How does a small protein grip a surface where oily side chains lie among charged ones? It must cover the nonpolar groups without burying an unpaired charge or crowding its partner. That is the problem at this site on adenylylsulfate kinase from Alphaproteobacteria, where helices, a strand and nearby loops present leucine, isoleucine and phenylalanine alongside several lysines.

The target sequence is: MVIWLTGLSGSGKTTIANSFLKKIKSYKIKFILIDGDIIRNLFSKELSFQKKDRIKQIQKIQLLSKFLSDQGFNVIVAALYSNKNLMKWNKKNLKDYVEVYVKAPLELLIKRDTKGLYADVINKKMKHMVGIDIKWIPPKNPHLTISQKIDSNPESCSLKIVNFLKTRKKYKTLFKK

We start from this 76-residue minibinder: EEEEDYDYDDIQEFVNLLIKGLFKGGGDFTAKSFFKYLKKFAGKNKNLKKLLPKFEDSLEDFFEEFKEFLKKKKKR

Folding the sequences together gives this model.
């Protein structure tokens, strides 16, 4: 199966994904993590985040996720996408697909700014940030929405994903052990 | 049974190698150059060297799907 966490930068996608992996380990359930931020860190700070480059980056993640899922692996993706065609592709092409919207108000993200990315864009040190100078297009019909607050607990957020899977007849077999 | 019970730490490292190949090499990878790239990054990691042959046929199918995806960009 493929679980895709989307939302603005700094919304907690990576933290929630890691908390989820930790929780399902107690059930001996294994997922492969694909994290868009880790990809950026692996390949240099020189990577452009222009709109066309974001689309190409997401398309590569989509193909990799499909490849791993077709091999029988469970995949969790933490990656921002702001494009209707990319969202449609996932729903059409990924079997057992779960879209999770990690929703956070932009004001909260700017205040938190744990990566310094929003400050860099505001101070014109960096361009092409979704939600600032690139239009944010949220997912229209996510399977699950996780609304972030200033004191949100990543463990309670990831538990919502676990409970979503446990309550569905299709996915309850993951928890058979 | 041993063939189907992969160590997920090794699979995660293999996935990290795939990501490096897909993002550093651009869109013009061939299956041959991609396998050469993966073998280079596997280095002295015996577990990763053991995993690569098990995925070889599946990686060929992946590359055909990846090439097909890139062709859709050329229809403009």
């Amino acid at each position: 199966m493929v679980i895709w966490l989307t939302g603005l930068s700094g919304s907690g996608k990576t933290t929630i994904a890691n908390s989820f992996l930790k929780k399902i380990k107690s059930y001996k359930i294994k997922f492969i993590l694909i994290d868009g931020d880790i990809i950026r860190n692996l390949f240099s700070k020189e990577l452009s985040f222009q709109k066309k480059d974001r689309i190409k980056q997401i398309q590569k993640i989509q193909l990799l996720s499909k490849f791993l899922s077709d091999q029988g692996f469970n995949v969790i993706v933490a990656a921002l996408y702001s494009n209707k065609n990319l969202m449609k592709w996932n729903k059409k092409n990924l079997k057992d697909y779960v879209e999770v919207y990690v929703k956070a108000p932009l004001e909260l993200l700017i205040k938190r700014d744990t990566k310094g990315l929003y400050a860099d864009v505001i101070n014109k040190k960096m361009k092409h940030m979704v939600g600032i100078d690139i239009k944010w297009i949220p997912p229209k019909n996510p399977h699950l929405t996780i609304s972030q607050k200033i004191d949100s607990n990543p463990e309670s957020c990831s538990l919502k994903i676990v409970n979503f899977l446990k309550t569905r007849k299709k996915y309850k077999t993951l928890f058979k052990k | 049974e041993e063939e189907e019970d992969y160590d997920y730490d090794d699979i995660q490292e293999f996935v990290n190698l795939l990501i490096k190949g897909l993002f550093k090499g651009g869109g013009d990878f061939t299956a041959k150059s991609f396998f050469k790239y993966l073998k280079k990054f596997a280095g002295k990691n015996k577990n990763l060297k053991k995993l690569l042959p098990k995925f070889e046929d599946s990686l060929e199918d992946f590359f055909e799907e990846f090439k097909e995806f890139l062709k859709k960009k050329k229809k403009r």

Nothing here has been measured; all structures and effects on binding are a model's predictions. Each variant is made from the working design, the best so far, and compared with it. Residues belong to the binder unless marked as the target's.

E65, in helix 3, sits near target D70, another negative charge. Which direction does affinity move with E65→T?

Result: Hardly anywhere; predicted affinity stays about level. T65 makes no lasting target contact, so the repulsion it removes probably costs little. We keep E65.

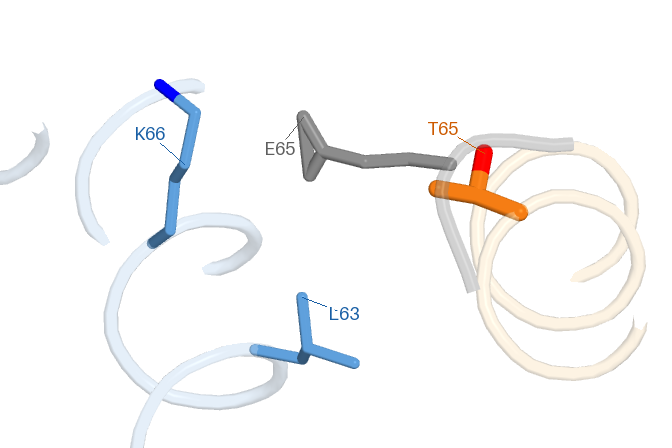
E65→T near target L63 and K66, with the old side chain gray, the new one orange and target residues blue. Only one of the repeated predictions is pictured each time, with dashes for its possible hydrogen bonds; a bond that most other predictions lack is treated as absent in the text.

In helix 1, Y8 lies against target K30, F31, I32 and F73, while Q12 touches target L33 and hydrogen-bonds to its backbone. F69, in helix 3, meets target Q59 and L63. Might the Y8→S/Q12→L/F69→T variant be expected to bind more poorly?

Result: Yes, poorer binding is expected, and the model cannot place the binder reliably. Losing aromatic surface and a hydrogen-bonding amide could both hurt, but no single swap can be blamed.

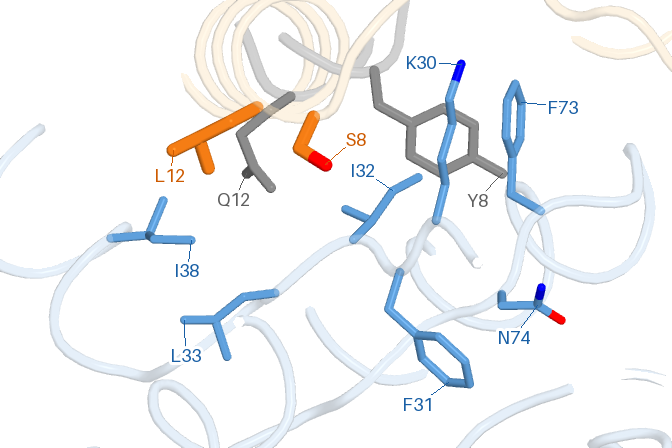
Y8→S/Q12→L with target K30, F31, I32, L33, I38, F73 and N74.

V15, in helix 1, rests against target I32 and L68. A basic question, perhaps, but what does V15→W do to affinity?

Result: Reduces it, the model predicts, and no dependable binding arrangement emerges. Tryptophan suits oily surroundings, but is probably too bulky for this space.

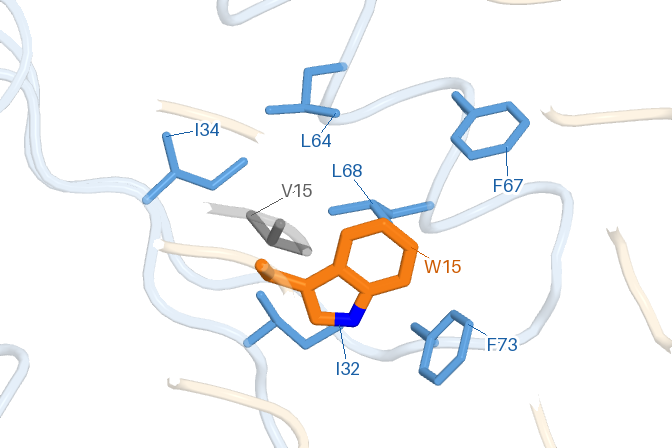
V15→W among target I32, I34, L64, F67, L68 and F73.

K24, in helix 1, only grazes target L42 and F43. What consequence does K24→L have for binding?

Result: Essentially none is predicted. Leucine grazes the same residues, and the hydrogen bond from L22's backbone to target K60 disappears. The position seems too peripheral to reward a nonpolar side chain, and K24 stays.

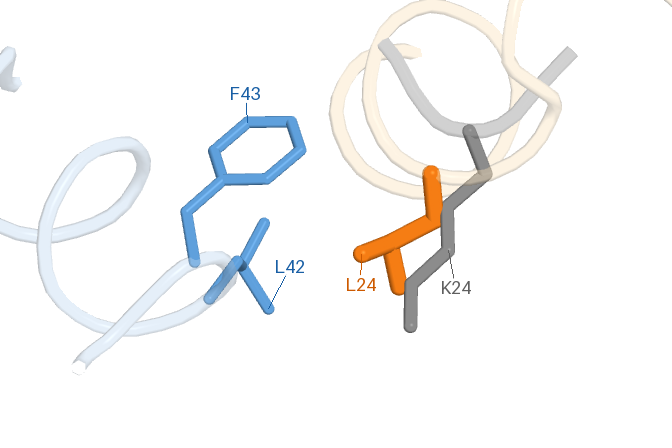
K24→L beside target L42 and F43.

L70, in helix 3, has no consistent contact with the target. Does L70→F improve binding?

Result: Yes, by prediction. F70 reaches target K56, Q59, K60 and L63, although L22's backbone bond to target K60 is lost. Lysine and glutamine have nonpolar stems beneath their polar tips, and the larger ring plausibly helps here by covering them. F70 joins the working design.

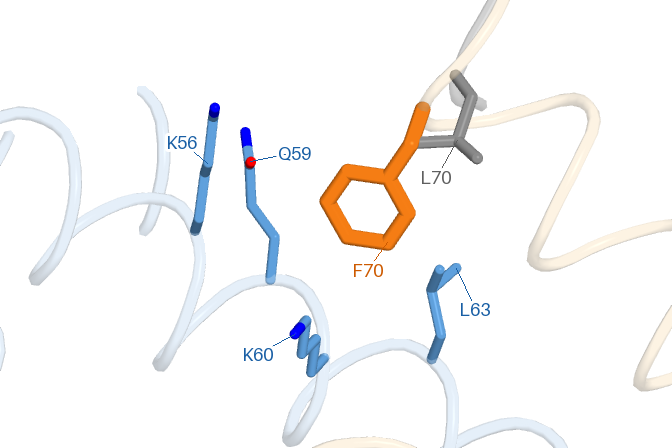
L70→F with target K56, Q59, K60 and L63.

Y8 contacts target K30, F31, I32 and F73. L22, in helix 1, touches target L64, and F62, in helix 3, covers target L63, L64 and F67. Is Y8→R/L22→F/F62→N an improvement over the working design?

Result: No, it is a large predicted step backward, with no trustworthy placement of the binder. Polar replacements for aromatic residues may uncover oily surface, and F22 may crowd its site, but these effects cannot be separated.

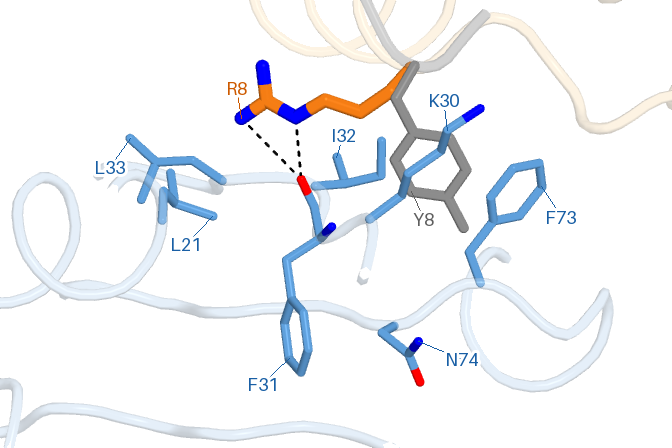
Y8→R with target L21, K30, F31, I32, L33, F73 and N74.

Return to V15, against target I32 and L68. Which direction does affinity move with V15→A?

Result: Upward, in the model. Alanine only brushes target I32, L64 and L68, and Y8 loses target I32. However, F14 now reaches target L68, L18 reaches target F67, and Y6's backbone hydrogen-bonds to target K30. Taken with the tryptophan result, this suggests that a small residue lets its neighbours settle against the target. We carry A15 forward.

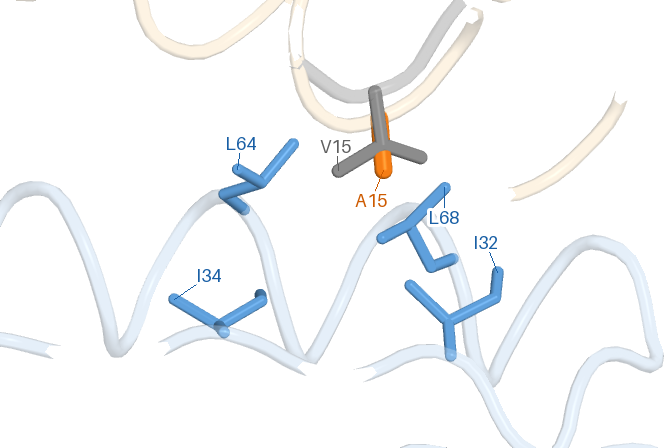
V15→A near target I32, I34, L64 and L68.

F62 lies across target L63, L64 and F67. Might the F62→W variant be expected to bind more poorly?

Result: No; binding should be similar. Tryptophan keeps target L63 and F67 and hydrogen-bonds to the former's backbone. Elsewhere, Y8 gains target F73 and a bond to target N74's backbone, and F14 trades target L68 for F67. Y6's bond to target K30 goes, as does L22's contact with target L64. Gains and losses apparently cancel, and F62 stays.

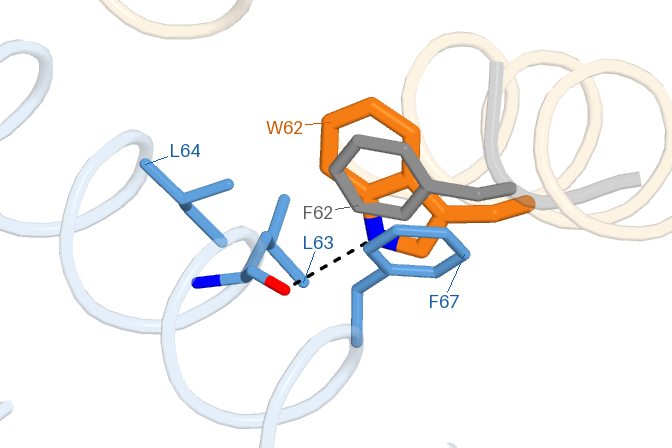
F62→W against target L63, L64 and F67.

Y8 now touches target F31 and hydrogen-bonds to its backbone. L22 meets target L64, and F70 meets target K56, Q59, K60 and L63. What does Y8→F/L22→R/F70→Y do to affinity?

Result: Reduces it sharply, according to the model, which finds no convincing fit. Putting arginine's charge beside target L64 is a plausible cause, though the other swaps may contribute.

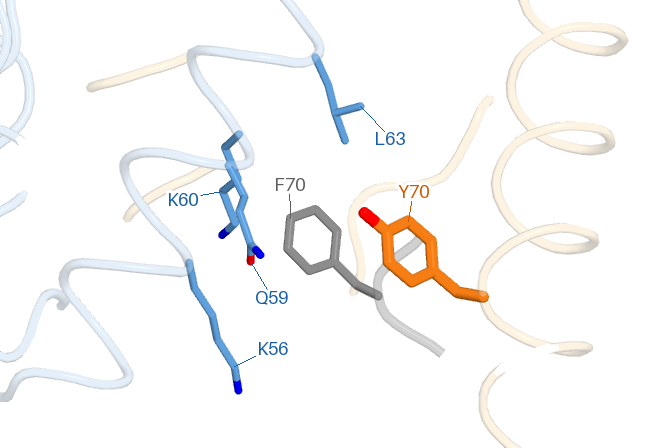
F70→Y with target K56, Q59, K60 and L63, the variant overlaid on the earlier design's pose.

S58, in helix 3, touches target F67 and hydrogen-bonds to target Q71. What consequence does S58→A have for binding?

Result: None to speak of in the prediction. Alanine keeps the contact with target F67 and gives up the bond, which may be worth little because water can replace it. The working design retains S58.

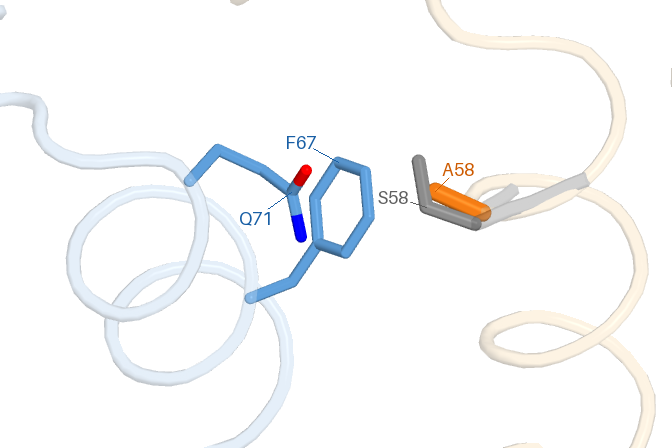
S58→A beside target F67 and Q71.

Y8 still touches and bonds to target F31, K20 in helix 1 skims target F43, and F70 covers target K56, Q59, K60 and L63. Does Y8→F/K20→H/F70→L improve binding?

Result: No, it is predicted to be roughly neutral, and we set it aside. F8 moves to target K25 and K30, H20 still skims target F43, and L70 keeps only target K60. S58 loses its bond to target Q71, while I19 gains target I34 and F69 gains target W89. Those gains may offset giving up the ring at position 70.

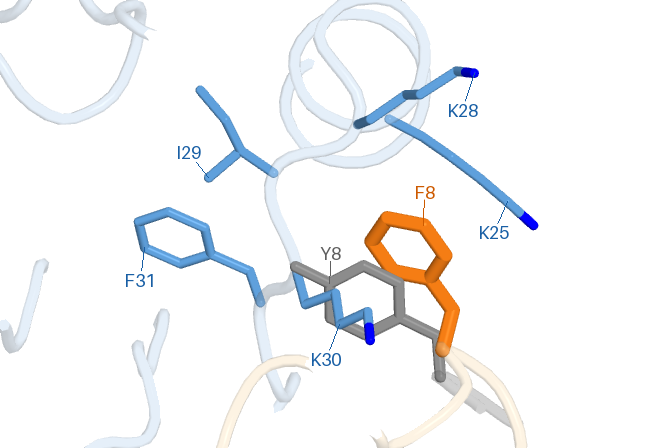
Y8→F near target K25, K28, I29, K30 and F31.

L22 rests on target L64. Is the L22→M variant an improvement over the working design?

Result: No, it is a predicted step backward. Methionine touches target K60 as well as L64, but Y6 loses its bond to target K30 and F66 leaves target L63. Every replacement of L22 so far has come in a poorer variant, suggesting that leucine's compact, branched shape matters.

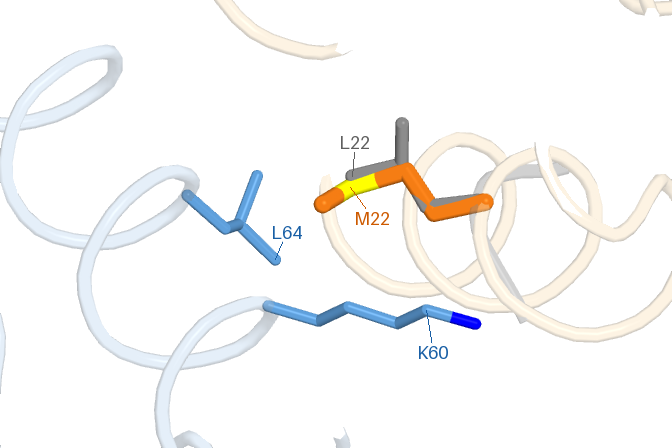
L22→M with target K60 and L64.

Y6, in the loop before helix 1, leans on target F73 while its backbone hydrogen-bonds to target K30. Which direction does affinity move with Y6→L?

Result: Downward, as computed. Leucine finds no stable contact, and F14 loses target L68. A flat aromatic ring probably holds this loop against target F73 better than a shorter, branched side chain can.

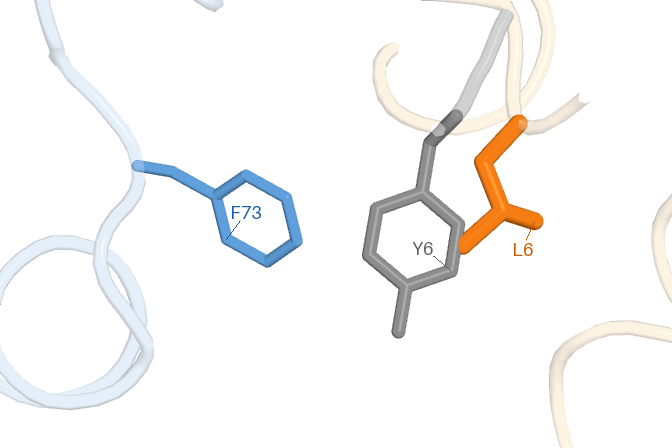
Y6→L beside target F73.

E3, in the same loop, makes no persistent target contact. Might the E3→P variant be expected to bind more poorly?

Result: No; it is expected to bind better. Proline settles against target G72 and F73, and Y8 gains target I32 and F73. F14 exchanges target L68 for F67, and S58's bond to target Q71 is lost. Proline restricts the backbone and offers a nonpolar ring, either of which could help seat the loop. P3 enters the working design.

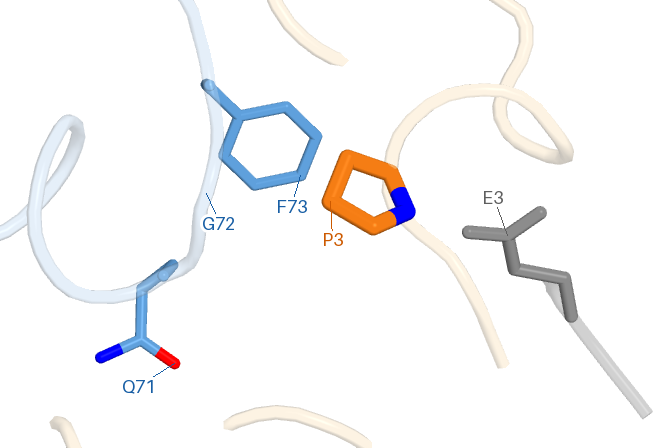
E3→P with target Q71, G72 and F73, the old binder overlaid on the new pose.

I11, in helix 1, nestles against target I32 and F73. Put simply, what does I11→L do to affinity?

Result: Leaves it about where it was, the model predicts. Leucine keeps the same partners, although Y8 loses target I32. Nonpolar bulk seems to matter more here than exact branching. We keep I11.

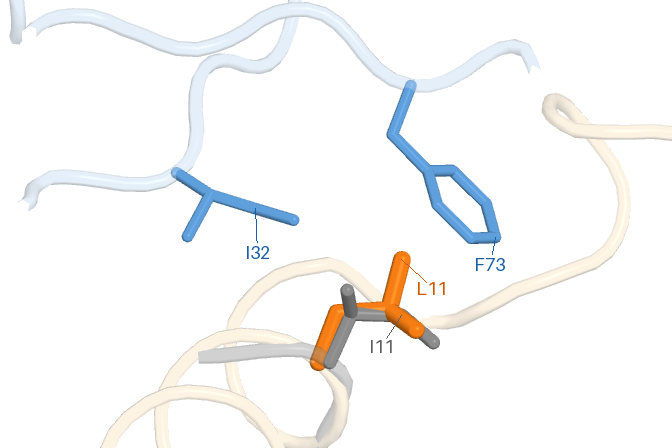
I11→L against target I32 and F73.

L59, in helix 3, presses on target F67. What consequence does L59→Q have for binding?

Result: Predicted binding becomes much weaker. Glutamine holds no regular contact, and the binder shifts. F14 and L18 lose target F67, and F55 loses target F73. New contacts, Q12 with target I32, I19 with target I34 and F29 with target L63, do not compensate. L59 likely supports a nonpolar cluster around target F67 that a polar amide disrupts.

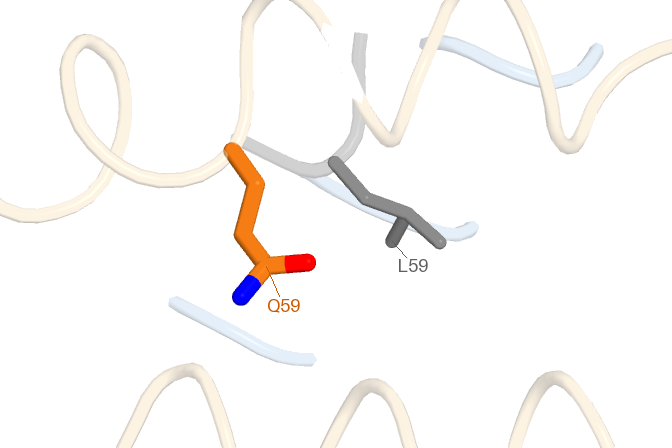
L59→Q, the old binder overlaid on the new pose, with no target residue near enough to draw.

With P3 in place, F62 still spans target L63, L64 and F67. Does F62→W improve binding in this setting?

Result: No, it is again roughly neutral in the model. W62 touches target L63 and F67 and bonds to the former's backbone, but gives up target L64, while S58 loses target F67. The trade appears even, and the working design is unchanged.

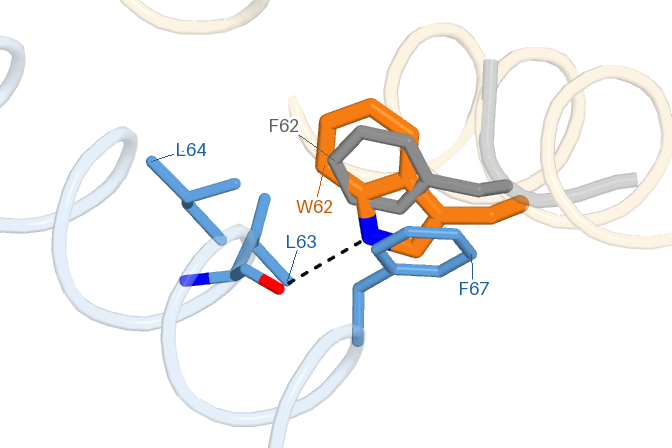
F62→W with target L63, L64 and F67.

S58 touches target F67, F62 covers target L63, L64 and F67, and K73, farther along helix 3, has no settled target contact. Is S58→A/F62→W/K73→L an improvement over the working design?

Result: Yes, a predicted improvement, and all three swaps are kept. A58 stays on target F67, W62 repeats its earlier contacts and backbone bond, and L73 reaches target K56, Q59 and K60. Q12's nonpolar contact moves from target L33 to I32, I19 gains target F43 and L22 gains target K60, while F66 loses target K60 and F70 loses target K56. Because the first two swaps were each neutral alone, leucine covering those side-chain stems is an attractive explanation. But K73→L is never tested alone, and the swaps may cooperate.

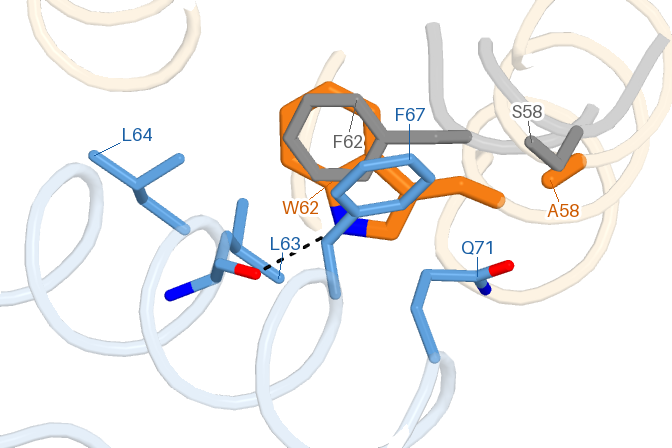
S58→A/F62→W with target L63, L64, F67 and Q71.

The best design overall therefore carries E3→P/V15→A/S58→A/F62→W/L70→F/K73→L. It is predicted to bind far better than the start, and its interface is modelled with confidence.

Its sequence is: EEPEDYDYDDIQEFANLLIKGLFKGGGDFTAKSFFKYLKKFAGKNKNLKKLLPKFEDALEDWFEEFKEFFKKLKKR

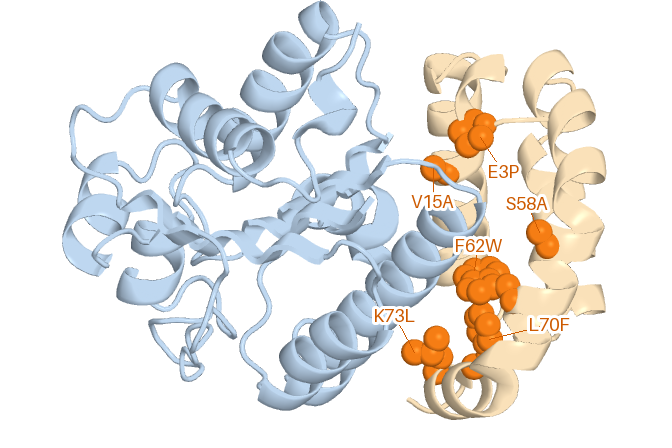
The whole final complex, with the target pale blue, the binder pale orange and side chains that differ from the start as orange spheres.

So what does this target want? The predictions favor a broad, closely fitted nonpolar face. Around target I32 and F73, they favor proline at 3, an aromatic ring at 6, and isoleucine or leucine at 11, with Y8 alongside and Q12 bonding to the strand's backbone. Facing target L64 and L68, they favor a small residue at 15 and leucine at 22. L18, I19 and F23 extend this face, though none is varied.

In helix 3, the predictions favor leucine at 59 against target F67, and accept phenylalanine or tryptophan at 62. Nonpolar residues at 70 and 73 carry the interface to target L63 and the stems of target K56, Q59 and K60, although the evidence for L73 comes only from a combination.

They disfavor bulk at 15, a polar amide at 59, and replacing L22 or the ring at 6. Combinations that exchange interface aromatics for polar residues also fare poorly. Removing the like charge at 65, making position 24 oily, or adding or deleting a lone hydrogen bond at 62 or 58 changes predicted binding little.